# An antibody Fv against ribosomal protein bS20

## The starting design and how it sits

The starting design is an antibody Fv that rests against a largely helical face of small ribosomal subunit protein bS20. All structures and binding effects here, however plausible, are computed predictions rather than measurements.

Target: MANHKSAKKMIKVIAKRTLINKMRKSKTRTAIRNLVDIIKSGDKENVVLAFRNAESNLHKCVNKGVIHRNTAARKISRLNAKVKALMTA

Starting design: VH: QVQLVQSGAEVKKPGASVKVSCKASGYTFTFVVIHWVRQAPGQGLEWMGWIYPEFGNTKYHQNFKDRVTMTRDTSISTAYMELSRLRSDDTAVYYCARAGGRGLSEHALAYWGQGTTVTVSS VL: DIVMSQSPSSLSASVGDRVTITCKSSQSLYSSKFNRILLAWYQQKPGKSPKLLIYWASNLESGVPDRFSGSGSGTDFTLTISSLQPEDFATYYCQQSLNLPTFGQGTKLEIK

Predicted complex (target, then binder):
Amino acid sequence: MANHKSAKKMIKVIAKRTLINKMRKSKTRTAIRNLVDIIKSGDKENVVLAFRNAESNLHKCVNKGVIHRNTAARKISRLNAKVKALMTA
Amino acid sequence: QVQLVQSGAEVKKPGASVKVSCKASGYTFTFVVIHWVRQAPGQGLEWMGWIYPEFGNTKYHQNFKDRVTMTRDTSISTAYMELSRLRSDDTAVYYCARAGGRGLSEHALAYWGQGTTVTVSS
Amino acid sequence: DIVMSQSPSSLSASVGDRVTITCKSSQSLYSSKFNRILLAWYQQKPGKSPKLLIYWASNLESGVPDRFSGSGSGTDFTLTISSLQPEDFATYYCQQSLNLPTFGQGTKLEIK
């Protein structure tokens, strides 16, 4: 009885976490895509803000265990290099 | 050692197009923007645009926007500048250039190609 | 476009002279994002590519003799050669990189 009720509750908790983490990944992909579009347009005015938004979303994914810290750090470093290339043009 | 080596001199007739190449070596080609700058005889330096080799995106000066196309081939670390519908006042030396390294002359053009003379005559 | 105006257009000087070339921009060249003044100076000899001398208004590029110096802020900048040498006879350009790059029209320095 207790194990059956506890197992059903845990299934619902895991499903909700999975959906929330899927939405975090989607927000992060959108933030990165927006940053890349801004870099491609040559928009120096908005690129730093877009980078900080992408960086913030990547850190949130790390904090929630969705992405490994080293994976996020490499992606942030590569994105920063692209921002710097635009800003020094 | 960073090096930018450009294609040889060109002689063209009005209405033709010219495509100048700039081969980069001594650094990772996709990391740094390539600028194109020209200089008519006895005149100053005129910025034409830049290309970012990573994505191939460009920014052109308004004076050239309708006639210039900048491209690159990352497999051979080479940037290209093509200028179409040439006229006699397009006679100039065309340079490729890039910014300096990290923490140094990053916002200035520290490395220049040797220049490509394009002569447009009837 | 940010307009860059140089003066004089040309000058004649003798070896050993102190030379000052000025450059004025149509707006401030300070970048808060980089905390730098985005102004550069170039030397160009006939038939040669431009050579970077000064970046960030006052920073000497590696390999450039210390008789070259840059100063200025806001919209007014100077390039100074403290003791002119024979190899310094060239045309000098200022250039801003705050926005789409633009160059001054050049200052031709000739030997007297």
């Amino acid at each position: 009885m207790a194990n059956h009720k506890s197992a059903k509750k845990m299934i619902k908790v895991i499903a909700k976490r999975t959906l929330i983490n899927k939405m975090r990944k989607s927000k992060t992909r959108t933030a990165i895509r927006n940053l890349v579009d801004i870099i491609k347009s040559g928009d120096k005015e908005n690129v730093v803000l877009a980078f900080r938004n992408a960086e913030s979303n990547l850190h949130k994914c790390v904090n929630k265990g969705v992405i490994h810290r080293n994976t996020a750090a490499r992606k942030i470093s590569r994105l920063n290099a692209k921002v710097k290339a635009l800003m020094t043009a | 050692q960073v090096q930018l080596v450009q294609s040889g001199a060109e002689v063209k007739k009005p209405g033709a197009s010219v495509k100048v190449s700039c081969k980069a070596s001594g650094y990772t080609f996709t990391f740094v923007v390539i600028h194109w700058v020209r200089q008519a005889p006895g005149q100053g330096l005129e910025w034409m645009g830049w290309i970012y080799p990573e994505f191939g995106n460009t920014k052109y000066h308004q004076n050239f926007k309708d006639r210039v196309t900048m491209t690159r081939d990352t497999s051979i670390s080479t940037a290209y500048m093509e200028l179409s519908r040439l006229r006699s006042d397009d006679t100039a030396v065309y340079y490729c250039a890039r910014a300096g390294g990290r923490g140094l002359s990053e916002h200035a053009l520290a490395y220049w190609g040797q220049g490509t003379t394009v002569t447009v005559s009837s | 476009d940010i307009v860059m105006s140089q003066s004089p257009s040309s000058l004649s000087a003798s070896v050993g002279d102190r030379v000052t070339i000025t450059c004025k921009s149509s707006q401030s060249l300070y970048s808060s994002k980089f905390n730098r003044i985005l102004l550069a100076w170039y030397q160009q000899k006939p038939g040669k590519s431009p050579k970077l001398l000064i970046y960030w208004a006052s920073n000497l590029e590696s390999g450039v003799p210390d008789r070259f110096s840059g100063s200025g802020s806001g919209t007014d900048f100077t390039l100074t050669i403290s003791s002119l040498q024979p190899e310094d006879f060239a045309t000098y350009y200022c250039q801003q990189s705050l926005n789409l790059p633009t160059f001054g029209q050049g200052t031709k320095l000739e030997i007297k």

Numbering is sequential along each chain. Heavy-chain CDR-H2 covers the target around Ile39 and Lys82, while CDR-H1 meets the target's terminal Ala89. CDR-H3 lies beside target Lys84 and Thr88, and light-chain CDR-L1 reaches target Lys44, Val48 and Met87.

## CDR-H2 and the CDR3 loops

Round 1 makes heavy-chain Tyr52Leu, and the variant is predicted to bind less favorably than the starting design. The tyrosine lies against target Ile39, Lys82 and Ala85, whereas the leucine variant cannot be placed reliably. A smaller, branched side chain may fail to span this patch.

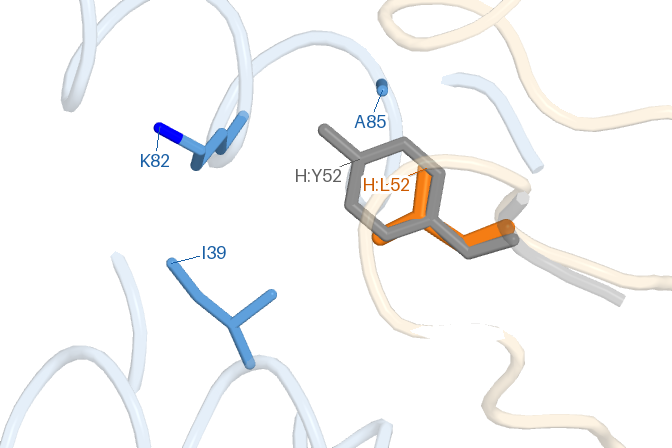
Heavy-chain Tyr52Leu by target Ile39, Lys82 and Ala85, with the old side chain gray, the new one orange and target residues blue. The close-ups each come from a single predicted structure, whose polar contacts are dashed; the text goes by what most predictions agree on, which may be fewer bonds.

In round 2, heavy-chain His107Thr favorably shifts predicted binding. Histidine rests on target Thr88, which threonine only grazes, but heavy-chain Glu106 and light-chain Phe34 both gain contact with it. The smaller side chain perhaps lets these neighbors settle closer. The replacement is carried forward.

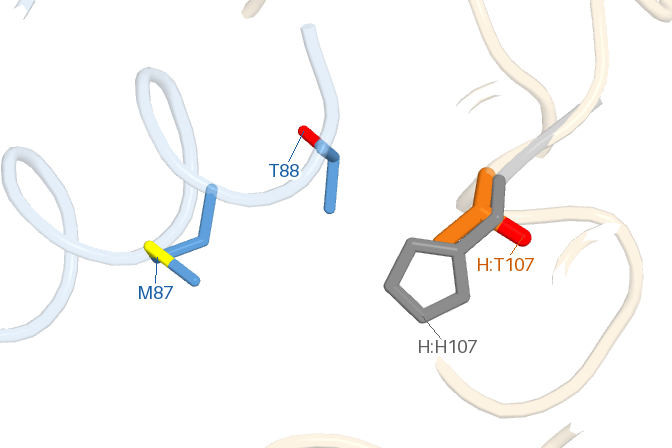
Heavy-chain His107Thr by target Met87 and Thr88.

When round 3 introduces heavy-chain Glu106Ser and light-chain Leu98Asp into the best design so far, predicted binding declines sharply. Glu106 forms a salt bridge with target Lys84 and touches Thr88, while Leu98 only brushes target Lys44. Losing the charge pair may contribute, but the variant's placement is uncertain and neither replacement is tested alone.

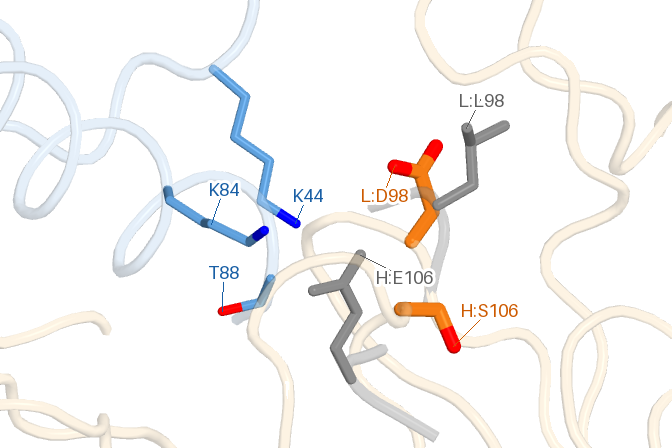
Heavy-chain Glu106Ser and light-chain Leu98Asp, overlaid on the earlier pose, with target Lys44, Lys84 and Thr88.

The round 4 variant, heavy-chain Trp50Tyr, is modelled to bind far less favorably than the best design so far. Tryptophan covers target Gly42, Leu86 and Ala89, and no dependable pose emerges with tyrosine. The breadth of the indole seems to matter, since another aromatic ring does not suffice.

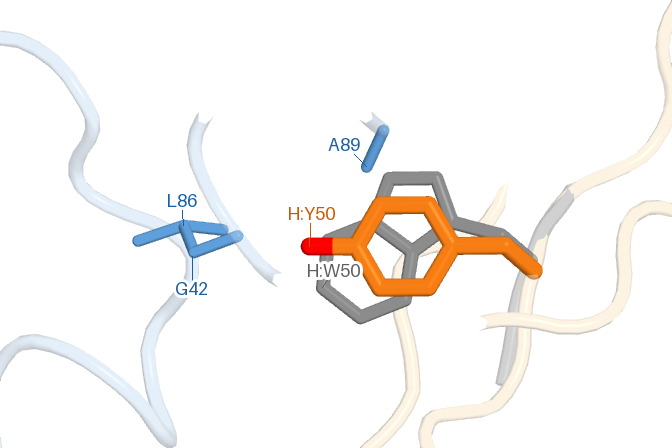
Heavy-chain Trp50Tyr, overlaid on the earlier pose, with target Gly42, Leu86 and Ala89.

Heavy-chain Asn57Trp, in round 5, gives a large unfavorable shift in computed binding. Asparagine hydrogen-bonds to the backbone of target Ile39 and Lys40 and leans on that lysine. The variant has no trustworthy pose, but a bulky indole probably cannot reproduce the small amide's bonds.

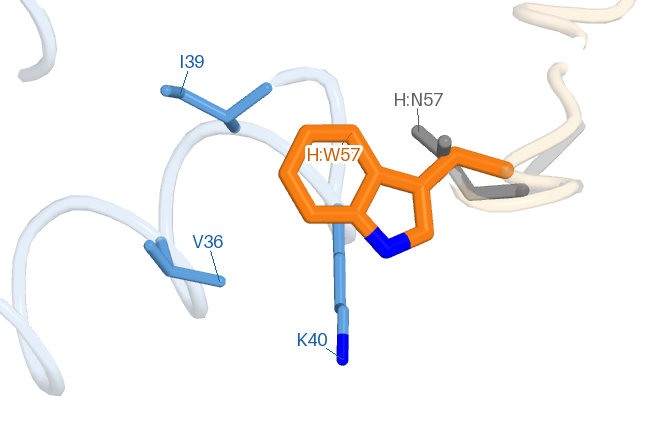
Heavy-chain Asn57Trp, overlaid on the earlier pose, with target Val36, Ile39 and Lys40.

## CDR-L1 and target Met87

When light-chain Phe34Thr is introduced in round 6, predicted binding drops steeply. The phenyl ring lies across target Met87 and Thr88, and with threonine the complex is poorly defined. A short, polar side chain likely covers too little of this surface.

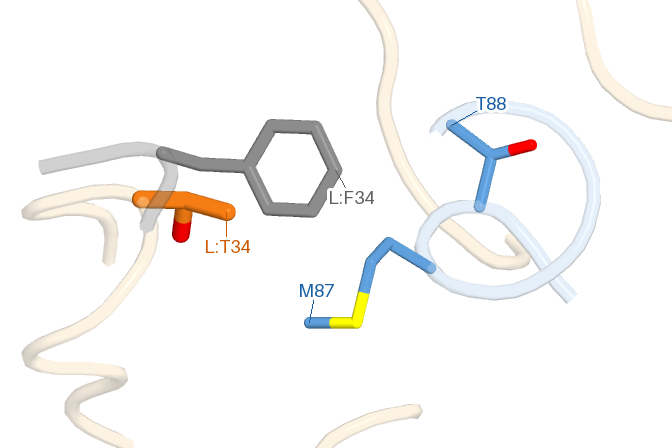
Light-chain Phe34Thr, overlaid on the earlier pose, with target Met87 and Thr88.

Round 7 pairs light-chain Lys33Tyr with Phe34Leu, and the variant is predicted to bind far more favorably than the best design so far. Tyr33 keeps the lysine's contacts with target Val48 and Met87 and adds Val83, while Leu34 holds target Thr88 but gives up Met87. On the heavy chain, Thr107 now meets target Thr88, and Arg102 no longer sits close to the like charge of target Lys84. An aromatic ring plausibly suits the nonpolar patch better than lysine, though the gain belongs to the pair. Both are carried forward.

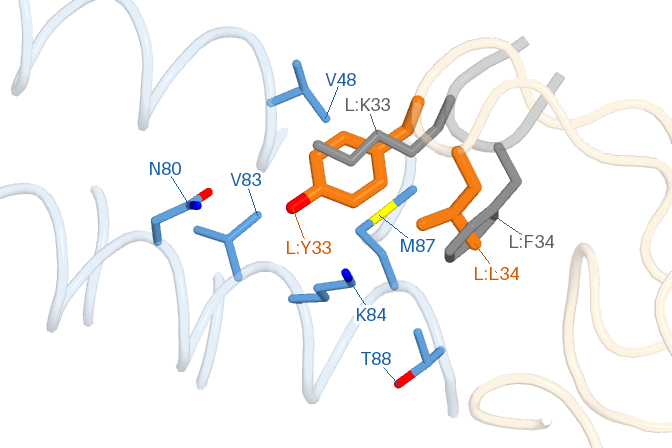
Light-chain Lys33Tyr and Phe34Leu by target Val48, Val83, Met87 and Thr88.

## The target's lysines and C-terminal end

In round 8, heavy-chain Glu54Gln shifts predicted binding very unfavorably. Glutamate lies against target Lys82 and forms a salt bridge with it, while the glutamine variant finds no reliable placement. The two side chains are nearly the same size, which points to the charge as the important feature.

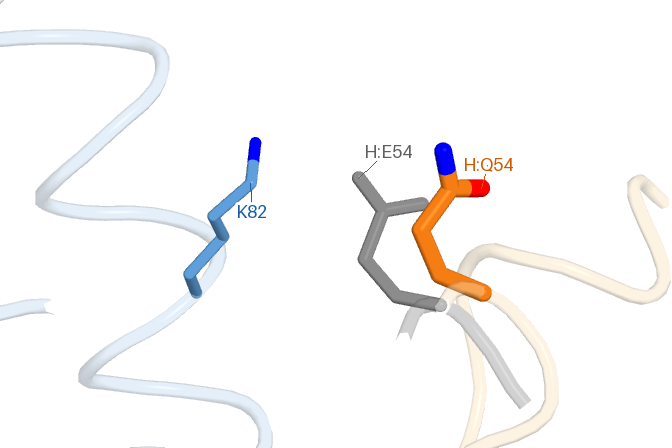
Heavy-chain Glu54Gln, overlaid on the earlier pose, with target Lys82.

With heavy-chain Glu106His and Thr107Asn introduced in round 9, computed binding holds about steady. His106 makes no lasting contact, so the salt bridge to target Lys84 goes, while Asn107 meets target Thr88 as threonine does. Heavy-chain Leu104 comes to rest on target Lys84 and may compensate. This bridge therefore looks dispensable in some settings. Neither replacement is kept.

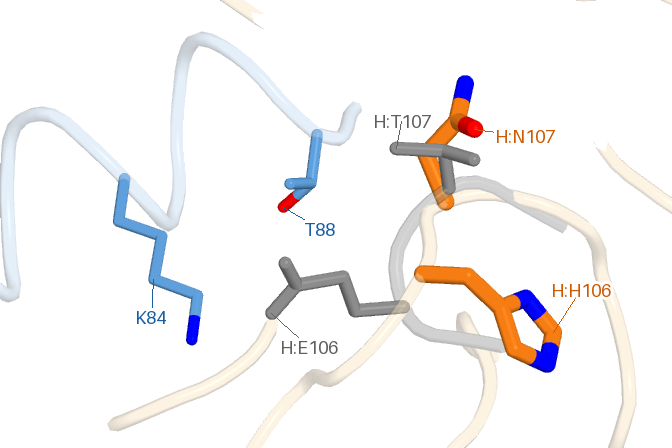
Heavy-chain Glu106His and Thr107Asn by target Lys84 and Thr88.

The light-chain Asn99Glu variant of round 10 is modelled to bind about as favorably as the best design so far. Asparagine skims target Lys44, and glutamate skims both Lys44 and Ala89 without forming a salt bridge. The position seems too peripheral for the charge to count, and asparagine stays.

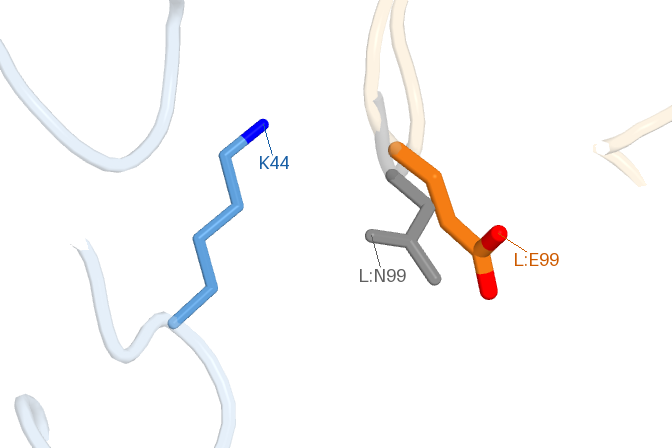
Light-chain Asn99Glu by target Lys44.

Light-chain Leu34Phe and Pro101Asn, placed in the best design so far in round 11, favorably shift predicted binding. The restored Phe34 reaches target Met87 as well as Thr88, while position 101 only grazes target Ala89 before and after. Heavy-chain Thr107 loses its hold on target Thr88, as does light-chain Tyr33 on target Val83. Covering the methionine with a ring may help, but an effect of removing proline from CDR-L3 cannot be excluded. Both are carried forward.

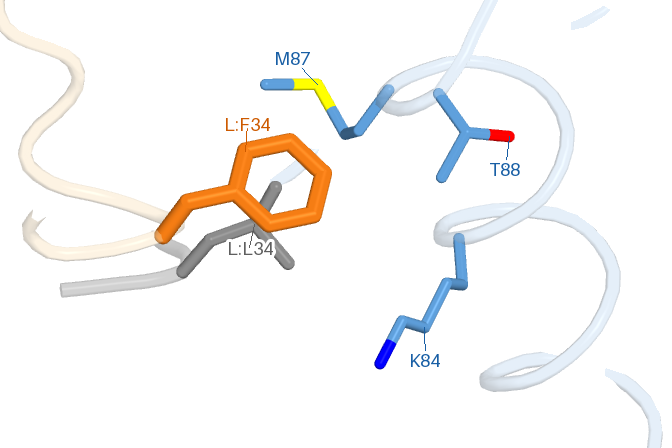
Light-chain Leu34Phe by target Lys84, Met87 and Thr88.

When round 12 introduces heavy-chain Glu54Gln and Glu106Thr, expected binding declines sharply. The salt-bridge partners of target Lys82 and Lys84 are both removed, and the pose becomes uncertain. Round 8 suggests that Glu54Gln could be enough to cause this, so the part played by Glu106Thr is unknown.

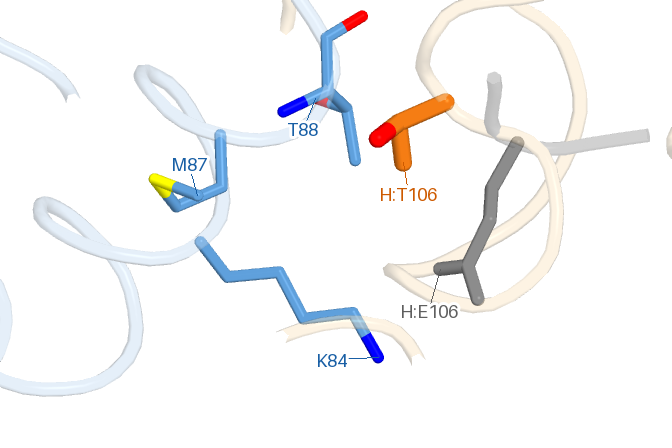
Heavy-chain Glu106Thr, overlaid on the earlier pose, with target Lys84, Met87 and Thr88.

## The heavy-chain loops around target Ile39 and Lys82

Round 13 combines heavy-chain Tyr52Trp and Arg102Thr, and the variant is predicted to bind less favorably than the best design so far. Trp52 keeps the tyrosine's contacts and adds target Leu86. However, heavy-chain Glu54 loses its close fit against target Lys82, and heavy-chain Phe55 leaves target Val36 and Ile39. Position 102 just brushes target Lys84 either way. The larger ring may displace its neighbors, though its effect is not isolated.

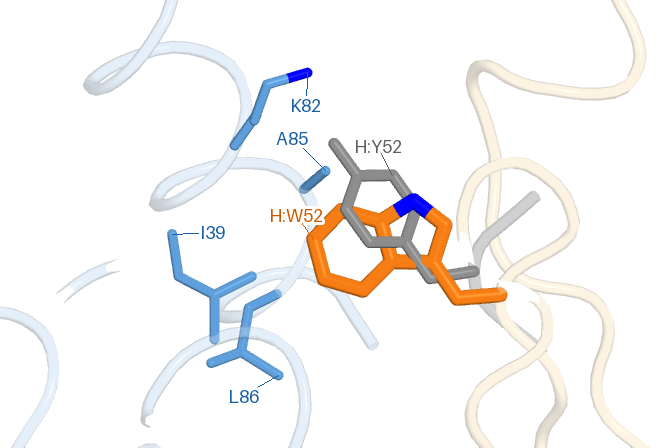
Heavy-chain Tyr52Trp by target Ile39, Lys82, Ala85 and Leu86.

In round 14, heavy-chain Val33Phe and Glu54Trp produce a large unfavorable shift in predicted binding. Val33 sits against target Ala89 and Glu54 pairs with target Lys82, but the variant yields no credible arrangement. Lost charge, crowding by the larger side chains, or both could be responsible.

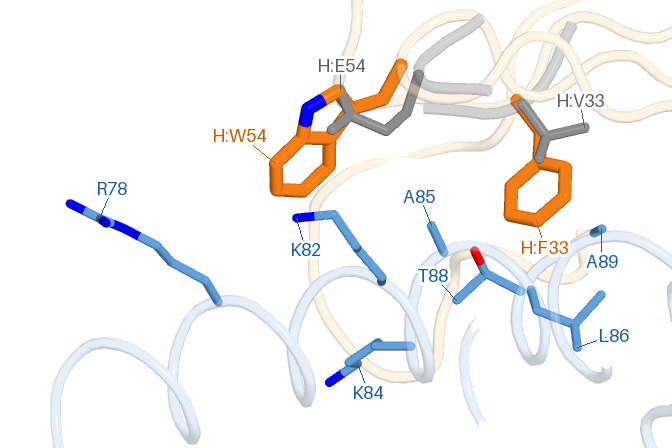
Heavy-chain Val33Phe and Glu54Trp, overlaid on the earlier pose, with target residues including Lys82, Ala85 and Ala89.

When heavy-chain Tyr52Trp and Phe55Glu are introduced in round 15, computed binding declines. Trp52 again adds target Leu86. Phe55 spreads over target Val36, Ile39, Lys40 and Lys82, whereas glutamate scarcely reaches the two lysines. Heavy-chain Asn57 also loses its hydrogen bond to target Ile39, and heavy-chain Glu54 its close fit against target Lys82. An acid appears to be a poor trade for nonpolar coverage here, although Trp52 may share the cost.

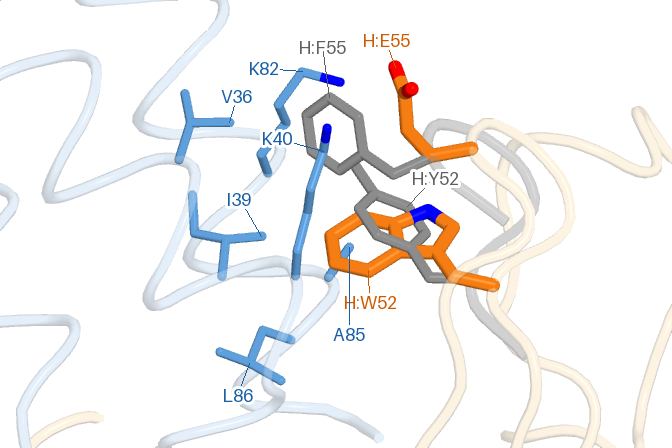
Heavy-chain Tyr52Trp and Phe55Glu by target Val36, Ile39, Lys40, Lys82, Ala85 and Leu86.

The round 16 variant, with heavy-chain Tyr52Glu and Phe55Glu, is modelled to bind far less favorably than the best design so far. Both rings around target Ile39 and Lys82 are gone, and no clear pose remains. Placing carboxylates against nonpolar surface, on either side of heavy-chain Glu54, is probably costly.

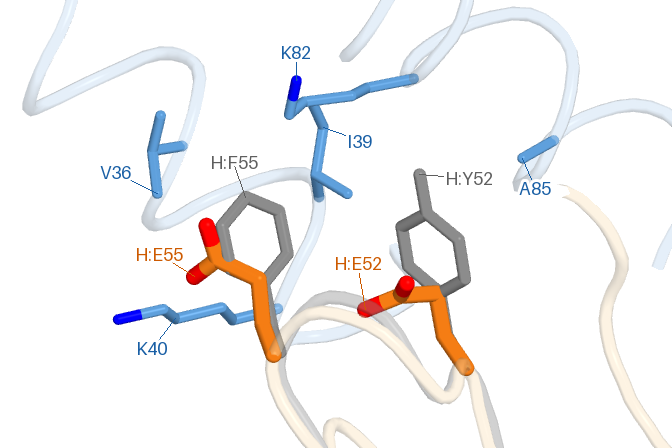
Heavy-chain Tyr52Glu and Phe55Glu, overlaid on the earlier pose, with target Val36, Ile39, Lys40, Lys82 and Ala85.

## The whole interface

The best design overall comes from round 11 and is predicted to bind far more favorably than the start. It carries heavy-chain His107Thr and light-chain Lys33Tyr and Pro101Asn.

Final design: VH: QVQLVQSGAEVKKPGASVKVSCKASGYTFTFVVIHWVRQAPGQGLEWMGWIYPEFGNTKYHQNFKDRVTMTRDTSISTAYMELSRLRSDDTAVYYCARAGGRGLSETALAYWGQGTTVTVSS VL: DIVMSQSPSSLSASVGDRVTITCKSSQSLYSSYFNRILLAWYQQKPGKSPKLLIYWASNLESGVPDRFSGSGSGTDFTLTISSLQPEDFATYYCQQSLNLNTFGQGTKLEIK

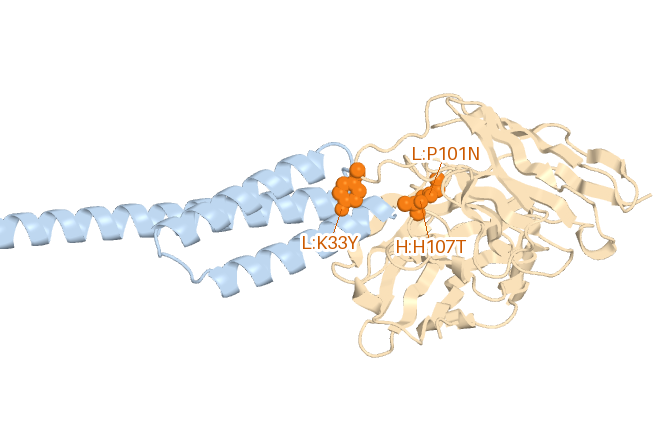
The final complex, with the target pale blue, the binder pale orange and side chains that differ from the start as orange spheres.

The predictions favor an aromatic CDR-H2 with well-placed polar partners. On the heavy chain, that means Trp50 over target Leu86 and Ala89, Tyr52 and Phe55 around target Ile39, a negative Glu54 facing target Lys82, and the small amide of Asn57 at the target backbone. Threonine is preferred to histidine at heavy-chain position 107, and the neighboring Glu106 seems more replaceable than Glu54. On the light chain, the favored combination sets Tyr33 and Phe34 over target Val48, Met87 and Thr88.

The predictions argue against shrinking the rings at heavy-chain positions 50 and 52, neutralizing Glu54 or putting bulk at 57, and against a short polar residue at light-chain position 34. Combinations that enlarge heavy-chain Tyr52 or swap CDR-H2 rings for acids also fare poorly, even with target lysines close by.